# Reading a minibinder interface on an M67 metallopeptidase

The target is a bacterial M67 family metallopeptidase, or possibly one domain of it.

Target sequence: MIKLTKEIEQEIRREGEKSYPNECCGVLLGASDAQRVTTVARILPIDNAREQDEQYHRFVISADDFLAAERIARRQELEVVGFYHSHPDHPARPSEYDRAHALPFYSYIIVAVAARVAGAFTSWRLSPASKQFEQEDVDAS

Starting binder, a helical design of 65 residues: MTIEEIDRRFDEYEKAGLLPVVQFFFDLFAAFRKETGGDRSPESREEFLEIIERLLKRFERYLRQ

Modelled complex:
């Protein structure tokens, strides 16, 4: 389960709409408890100068971006708990590229943006046993 | 933590079919080396090692199930 405020959910949606027809992406900062319930406290957008082929609809965090996010999280007494990206004109489901490059234990939020309007908003975790993404519940309060 | 402990963890990840995770750790070491540009401050190294140790601890939980 991933928990976030409606304000954070709307911030991610706005990032996706603003970036359309390109993908947006970023880092989720927060905390996870012993029951693996993740709470998002803020986001860090990433200026990702990746390939311009929008048909892949993929996200891979670079080591440089990860370290920068970890330092920001540490200064704010938070943790990196996951990532988000948008899928312009495609479903809010992870691609095979997303699965092959995902890290276990992190949440991956995907927001579908159809014709510049954010729609489906999902979250996924890579199962280390199955090596497949498993969808998790999103609680936006 | 020691180099031997890190190597043992990487062997475990490889045996579990998690080579992308091992590659990510190598990318982190390379990024740290490049980013510091030779800065060897104890605080910089301690911060990086804390990041690495946190990642290893999270992953250990998944391996134990």
């Amino acid at each position: 389960m991933i928990k976030l405020t409606k304000e954070i959910e709307q911030e991610i949606r706005r990032e996706g709409e603003k970036s359309y027809p390109n993908e947006c992406c970023g880092v989720l900062l927060g905390a996870s408890d012993a029951q693996r319930v993740t709470t998002v406290a803020r986001i860090l957008p990433i200026d990702n100068a990746r390939e311009q082929d929008e048909q892949y609809h993929r996200f891979v965090i670079s080591a440089d971006d990860f370290l920068a996010a970890e330092r920001i999280a540490r200064r704010q007494e938070l943790e990196v708990v996951g990532f988000y990206h948008s899928h312009p004109d495609h479903p809010a489901r992870p691609s095979e590229y997303d699965r092959a490059h995902a890290l276990p234990f992190y949440s991956y939020i995907i927001v579908a943006v159809a014709a510049r309007v954010a729609g489906a908003f999902t979250s996924w975790r890579l199962s280390p046993a199955s090596k497949q993404f498993e969808q998790e519940d999103v609680d936006a309060s | 933590m020691t180099i031997e402990e890190i190597d043992r963890r990487f062997d475990e990840y490889e045996k579990a079919g998690l080579l992308p995770v091992v590659q990510f750790f190598f990318d982190l070491f390379a990024a740290f080396r490049k980013e510091t540009g030779g800065d060897r401050s104890p605080e910089s190294r301690e911060e990086f090692l804390e990041i690495i140790e946190r990642l290893l601890k999270r992953f250990e939980r998944y391996l134990r199930q």

The site includes a target helix running from A63 to R74, a stretch from R99 to Y106, and strand and loop residues around P128. All structures and binding changes here are model predictions, with nothing observed experimentally. Each mutant is built on the best design so far and compared with it. Substitutions always refer to the binder.

## The third helix and its neighbours

When you put E50D+Y62W into the binder, predicted affinity for the target rises. Both changes sit in the third helix. Y62 rests on target P104 and P128, while the larger W62 also reaches F105, L126, S127 and K131 and hydrogen bonds to the L126 backbone. The shortened D50 loses its salt bridge to target R74 in this model. Tryptophan's broader coverage is the likelier source of the gain, though it is not tested alone. Both substitutions carry forward.

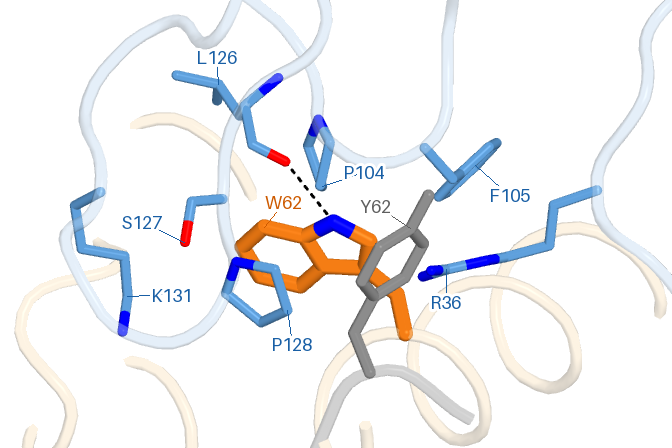
Y62W beside target P104, F105, L126 and P128, with the old side chain gray, the new one orange and target residues blue. Throughout, dashed lines are the polar contacts of just the one model drawn; the text goes by what most predictions agree on, which may be fewer bonds.

Under A31Y+L55V, modelled affinity goes down sharply. In the second helix, Y31 extends alanine's contact with target A63 to D64 and L67. In the third, V55 keeps target F66 and adds F105. These added contacts do not explain the loss. Tyrosine may be too bulky, or beta-branched valine may suit the helix poorly.

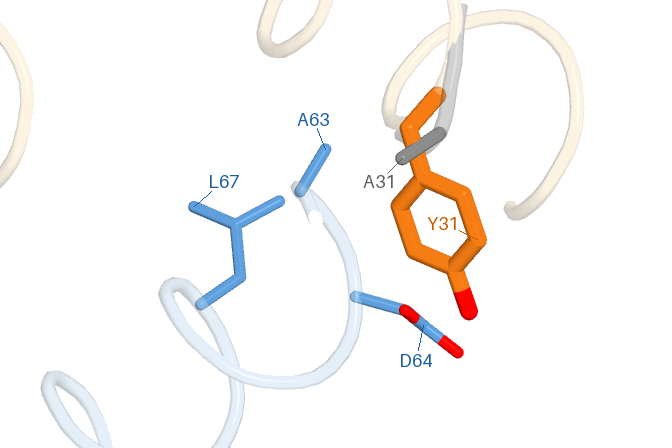
A31Y with target A63, D64 and L67.

The predicted outcome of R54D is essentially no change. Binder R54 pairs with target E70 but lies near the positive R74, and D54 pairs with R74 instead. With both charges available nearby, one salt bridge seems to replace the other. The best design so far keeps arginine.

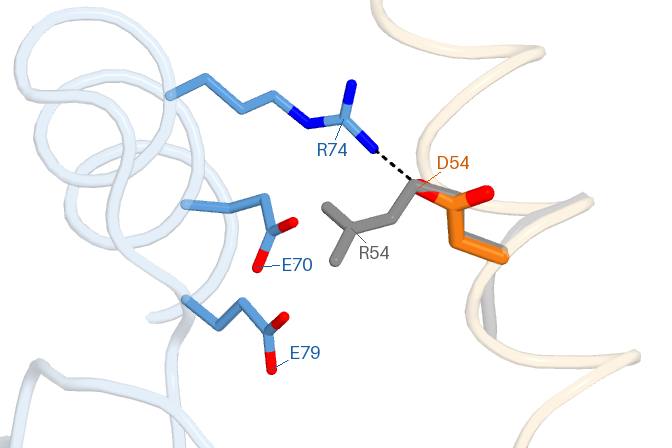
R54D with target E70, R74 and E79.

## The loop and the ends of the helices

Put L18K+P20V into the binder and computed affinity falls. Loop residue L18 lies against target K131, so lysine there brings two positive charges together, and binder W62 also loses K131. P20, early in the second helix, only grazes target A100, and valine merely brushes A100 through L103. Repulsion could contribute, but so could losing leucine's packing.

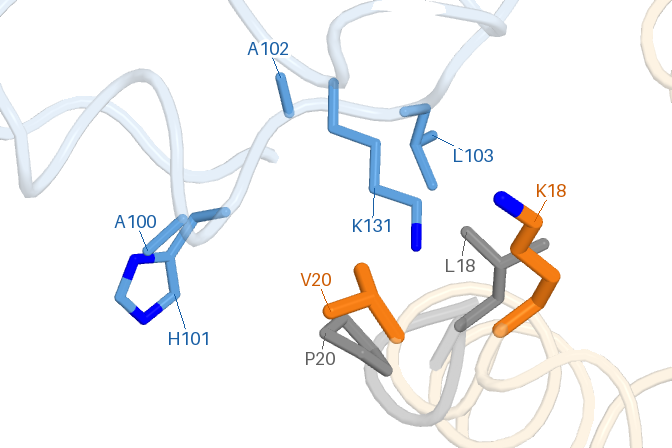
P20V and L18K with target A100 through L103 and K131.

With F59Q+Q65H, expected affinity drops steeply. Binder F59 sits on target P104, whereas Q59 contacts F105. At the binder's tip, H65 still touches target R36 but lacks glutamine's hydrogen bond to it and its contact with P128. W62 also comes off target P104, suggesting that this end of the helix is less well seated.

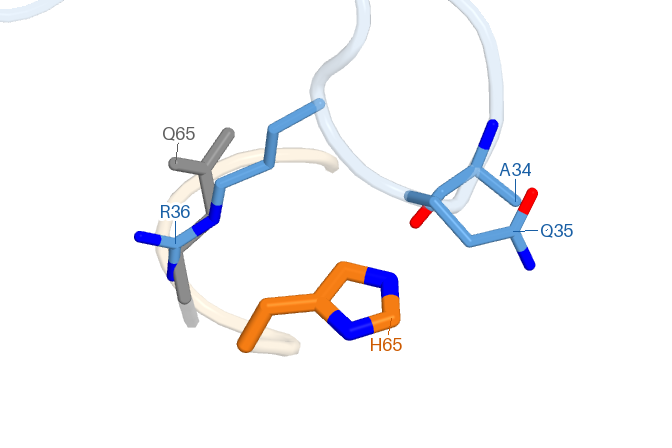
Q65H with target A34, Q35 and R36, the old binder overlaid on the new pose.

For L18V+L55V, the prediction is a large loss of binding. V18 makes no lasting contact where leucine met target K131. V55 again touches target F66 and F105, while binder I51 loses target R74. Two poor mutants now share L55V, which casts suspicion on it without isolating it.

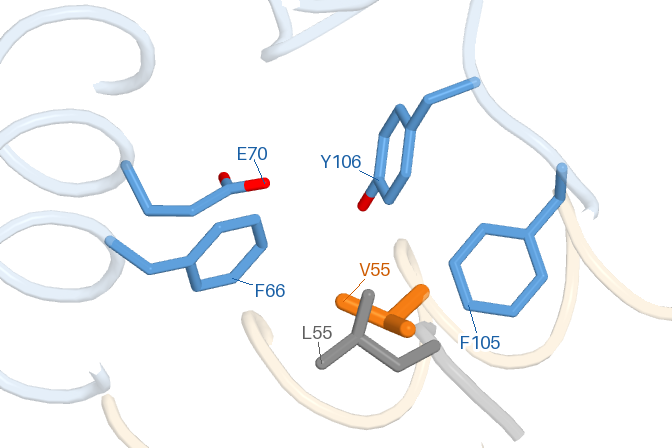
L55V with target F66, E70, F105 and Y106.

## The middle of the interface

When you introduce F24A+A31M, predicted affinity falls a long way. Binder F24 bridges target F66 and L103. Without the ring the binder shifts: A24 lies against target H101, A102 and L103, and M31 meets S62 instead of A63. Binder V21 and L28 lose target P104 and L67, respectively. F24 plausibly holds the helix in register, although methionine could also displace it.

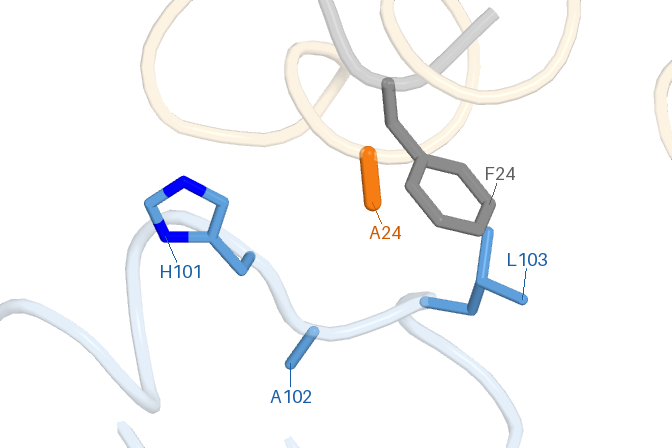
F24A with target H101, A102 and L103, the old binder overlaid on the new pose.

Under A16G+E47L, modelled binding weakens greatly, and no reliable bound structure emerges. Binder E47 had both lain against target R71 and paired with its charge, which leucine cannot do. A16 only skims target K131, but glycine could loosen the first helix. Either explanation is an inference from the old structure.

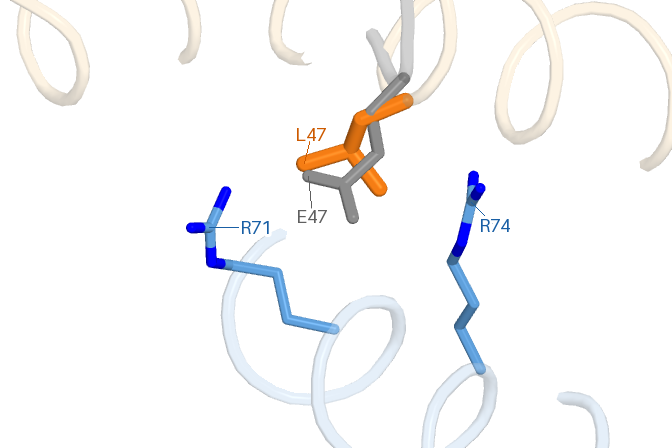
E47L with target R71 and R74.

The computed outcome of A31K+I51Q is a large loss, again with uncertain placement of the binder. I51 had covered target L67, E70 and R74, and A31 had fitted against target A63. Putting a polar amide and a long charged side chain into those spots probably spoils the nonpolar packing.

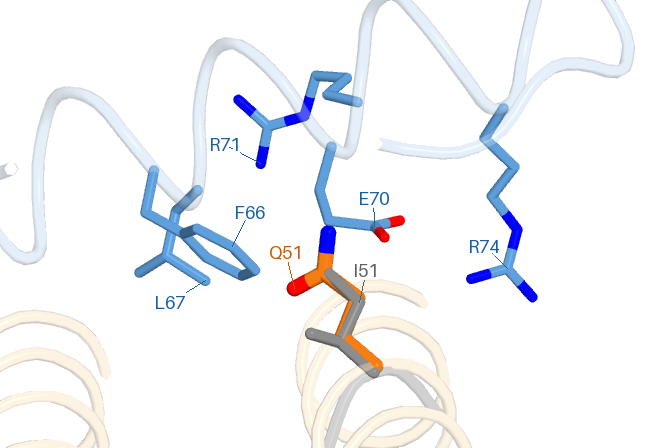
I51Q with target F66, L67, E70, R71 and R74.

## Polar edges and nonpolar patches

Put L18E alone into the binder and expected affinity falls. Glutamate forms a salt bridge with target K131, replacing leucine's packing. Exposed charge pairs compete with water and often contribute little. Lysine and valine here also appear in poorer mutants, so leucine's shape may matter more than charge.

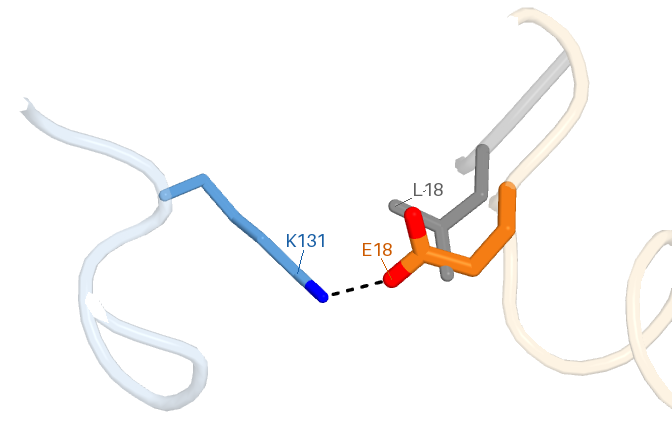
L18E with target K131.

Under R58K, predicted affinity goes up. Like arginine, K58 contacts target F105 and hydrogen bonds to the V80 backbone, and it also forms a salt bridge with target E79. Nearby, binder L55 picks up target Y106. The smaller charged tip may fit this edge better, and K58 joins the best design so far.

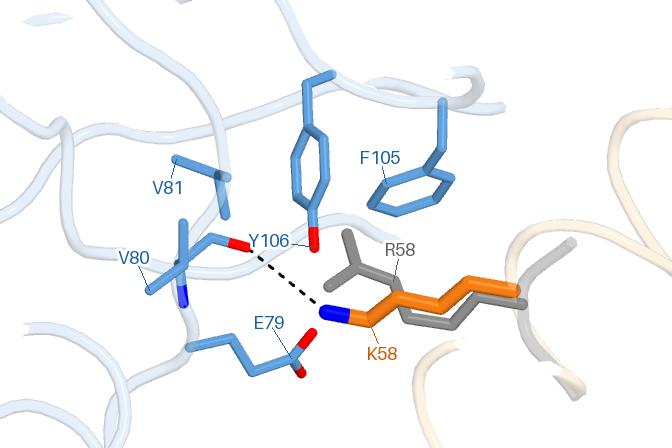
R58K with target E79, V80, V81, F105 and Y106.

The modelled result of D50S+F59Q is weaker binding. Binder D50, which in the current model pairs with target R74, gives way to a serine that only hydrogen bonds to it. F59 covers target P104, F105 and Y106, while Q59 retains just P104, adding a backbone hydrogen bond. Both mutants containing F59Q fare worse, consistent with a preference for the aromatic ring.

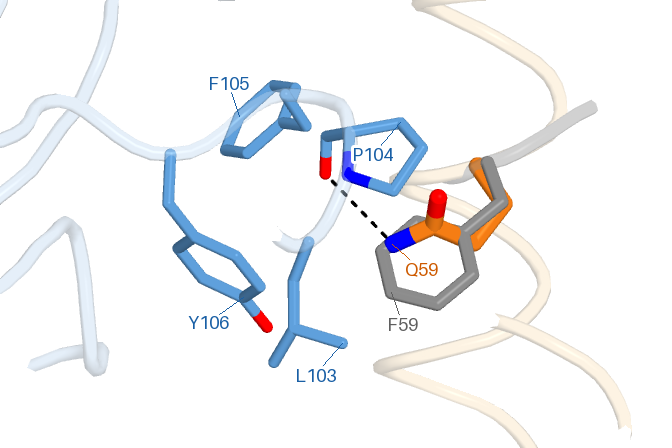
F59Q with target L103, P104, F105 and Y106.

When you put in L28E, computed affinity plummets. L28, in the second helix, sits on target A63, F66 and L67. Glutamate keeps A63 and F66 but loses L67, as does binder I51. This single substitution shows how much the position matters, probably because burying a carboxylate against a nonpolar patch is costly.

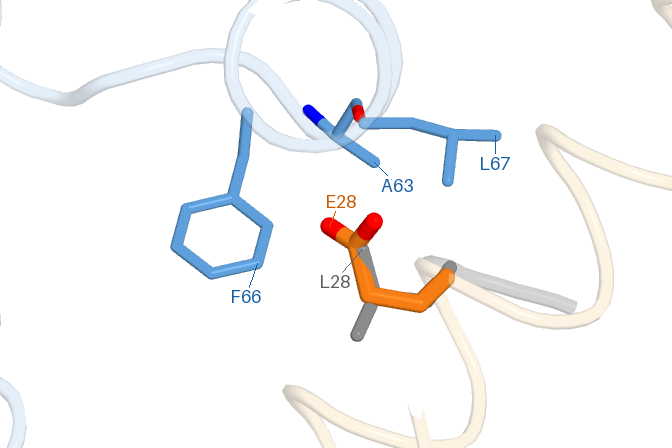
L28E with target A63, F66 and L67.

With F32Q+L55M, expected affinity holds about steady. Binder F32 has only glancing contact with target L67 and R71, and Q32 hydrogen bonds to R71. M55 keeps target F66 but lets go of Y106. Methionine, which like leucine favors helices, seems more acceptable here than valine. Neither change is kept.

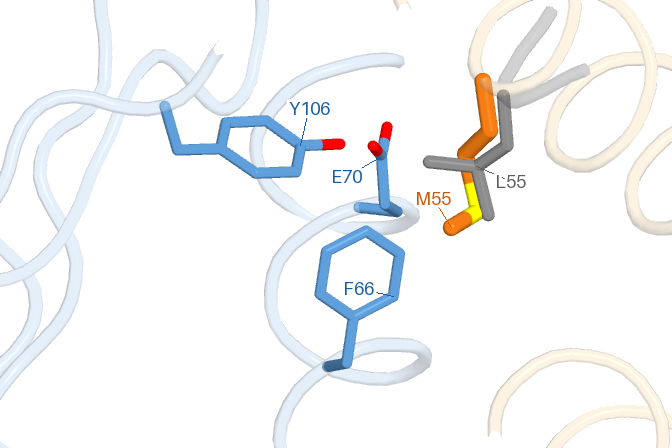
L55M with target F66, E70 and Y106.

## The rim of the interface

The predicted effect of L63A is a large loss of binding. Binder L63 hardly reaches target P128, and alanine has no stable target contact, so direct contact explains little. Binder L55 and F59 both lose target Y106, however, suggesting that the leucine supports the third helix's position.

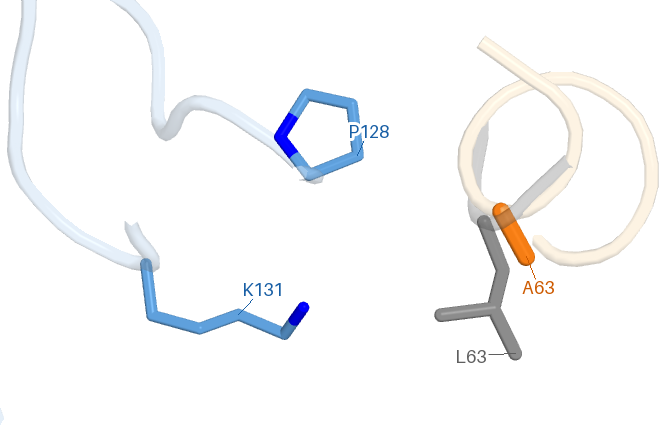
L63A with target P128 and K131.

Put L19D+P20Q into the binder and modelled affinity rises. Where proline only grazed target A100, Q20 lies against A100 and H101 and hydrogen bonds to the A102 backbone, a bond valine did not make. Position 19 has no consistent target contact before or after, though aspartate often stabilizes the start of a helix. Either change could help, and both carry forward. The gain comes even though binder K58 loses its bonds to target E79 and V80.

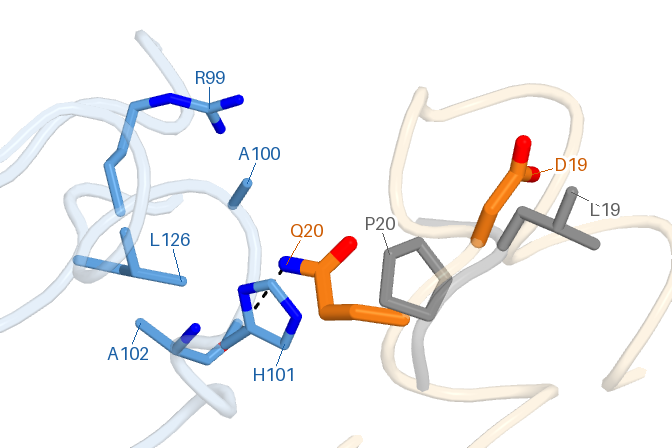
P20Q and L19D with target R99, A100, H101, A102 and L126.

Under A31V+R61S, computed affinity stays about the same. V31 adds target L67 to alanine's contacts with A63 and D64, while neither arginine nor serine at binder position 61 engages the target steadily. Position 31 apparently has room for valine, but neither substitution is kept.

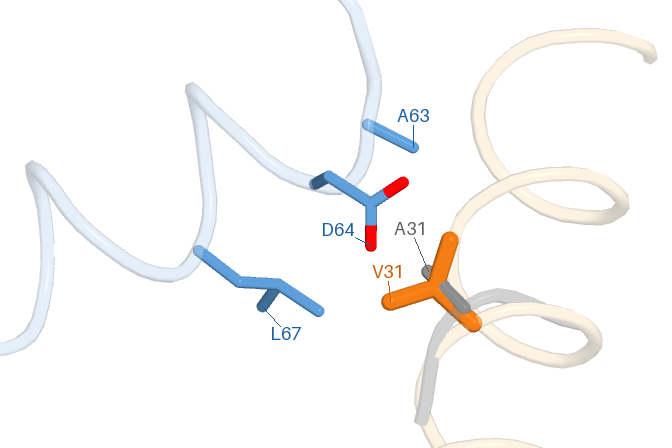
A31V with target A63, D64 and L67.

## The complete interface

The overall best design carries L19D+P20Q+E50D+R58K+Y62W. It is predicted to bind far better than the start, with a confidently modelled interface.

Final sequence: MTIEEIDRRFDEYEKAGLDQVVQFFFDLFAAFRKETGGDRSPESREEFLDIIERLLKKFERWLRQ

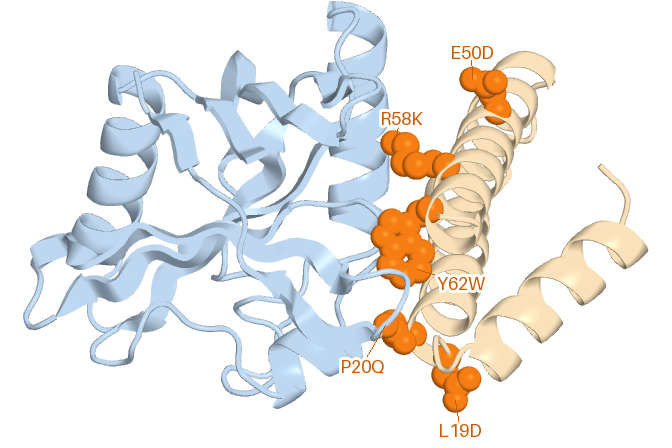
The final complex, with the target pale blue, the binder pale orange and side chains that differ from the start as orange spheres.

The predictions favor a nonpolar centre, with binder F24, L28, I51 and L55 covering target A63, F66, L67 and L103. Beside it, they favor aromatics: binder F59 on target P104 and Y106, and W62 reaching from P104 to P128. The evidence for L28 is direct, while the others rest on paired substitutions.

Around the edge, the favored design has binder Q20 bonding to the target A102 backbone, K58 against target F105, and acidic E47 and D50 facing target R71 and R74. Binder position 54 accepts either charge. Leucine is preferred at binder positions 18 and 63, despite their modest contacts.

The predictions argue against putting charge at position 28 or trading L18's packing for a salt bridge. Less certainly, they disfavor valine at 55, glutamine at 51 or 59, and long or bulky side chains at 31.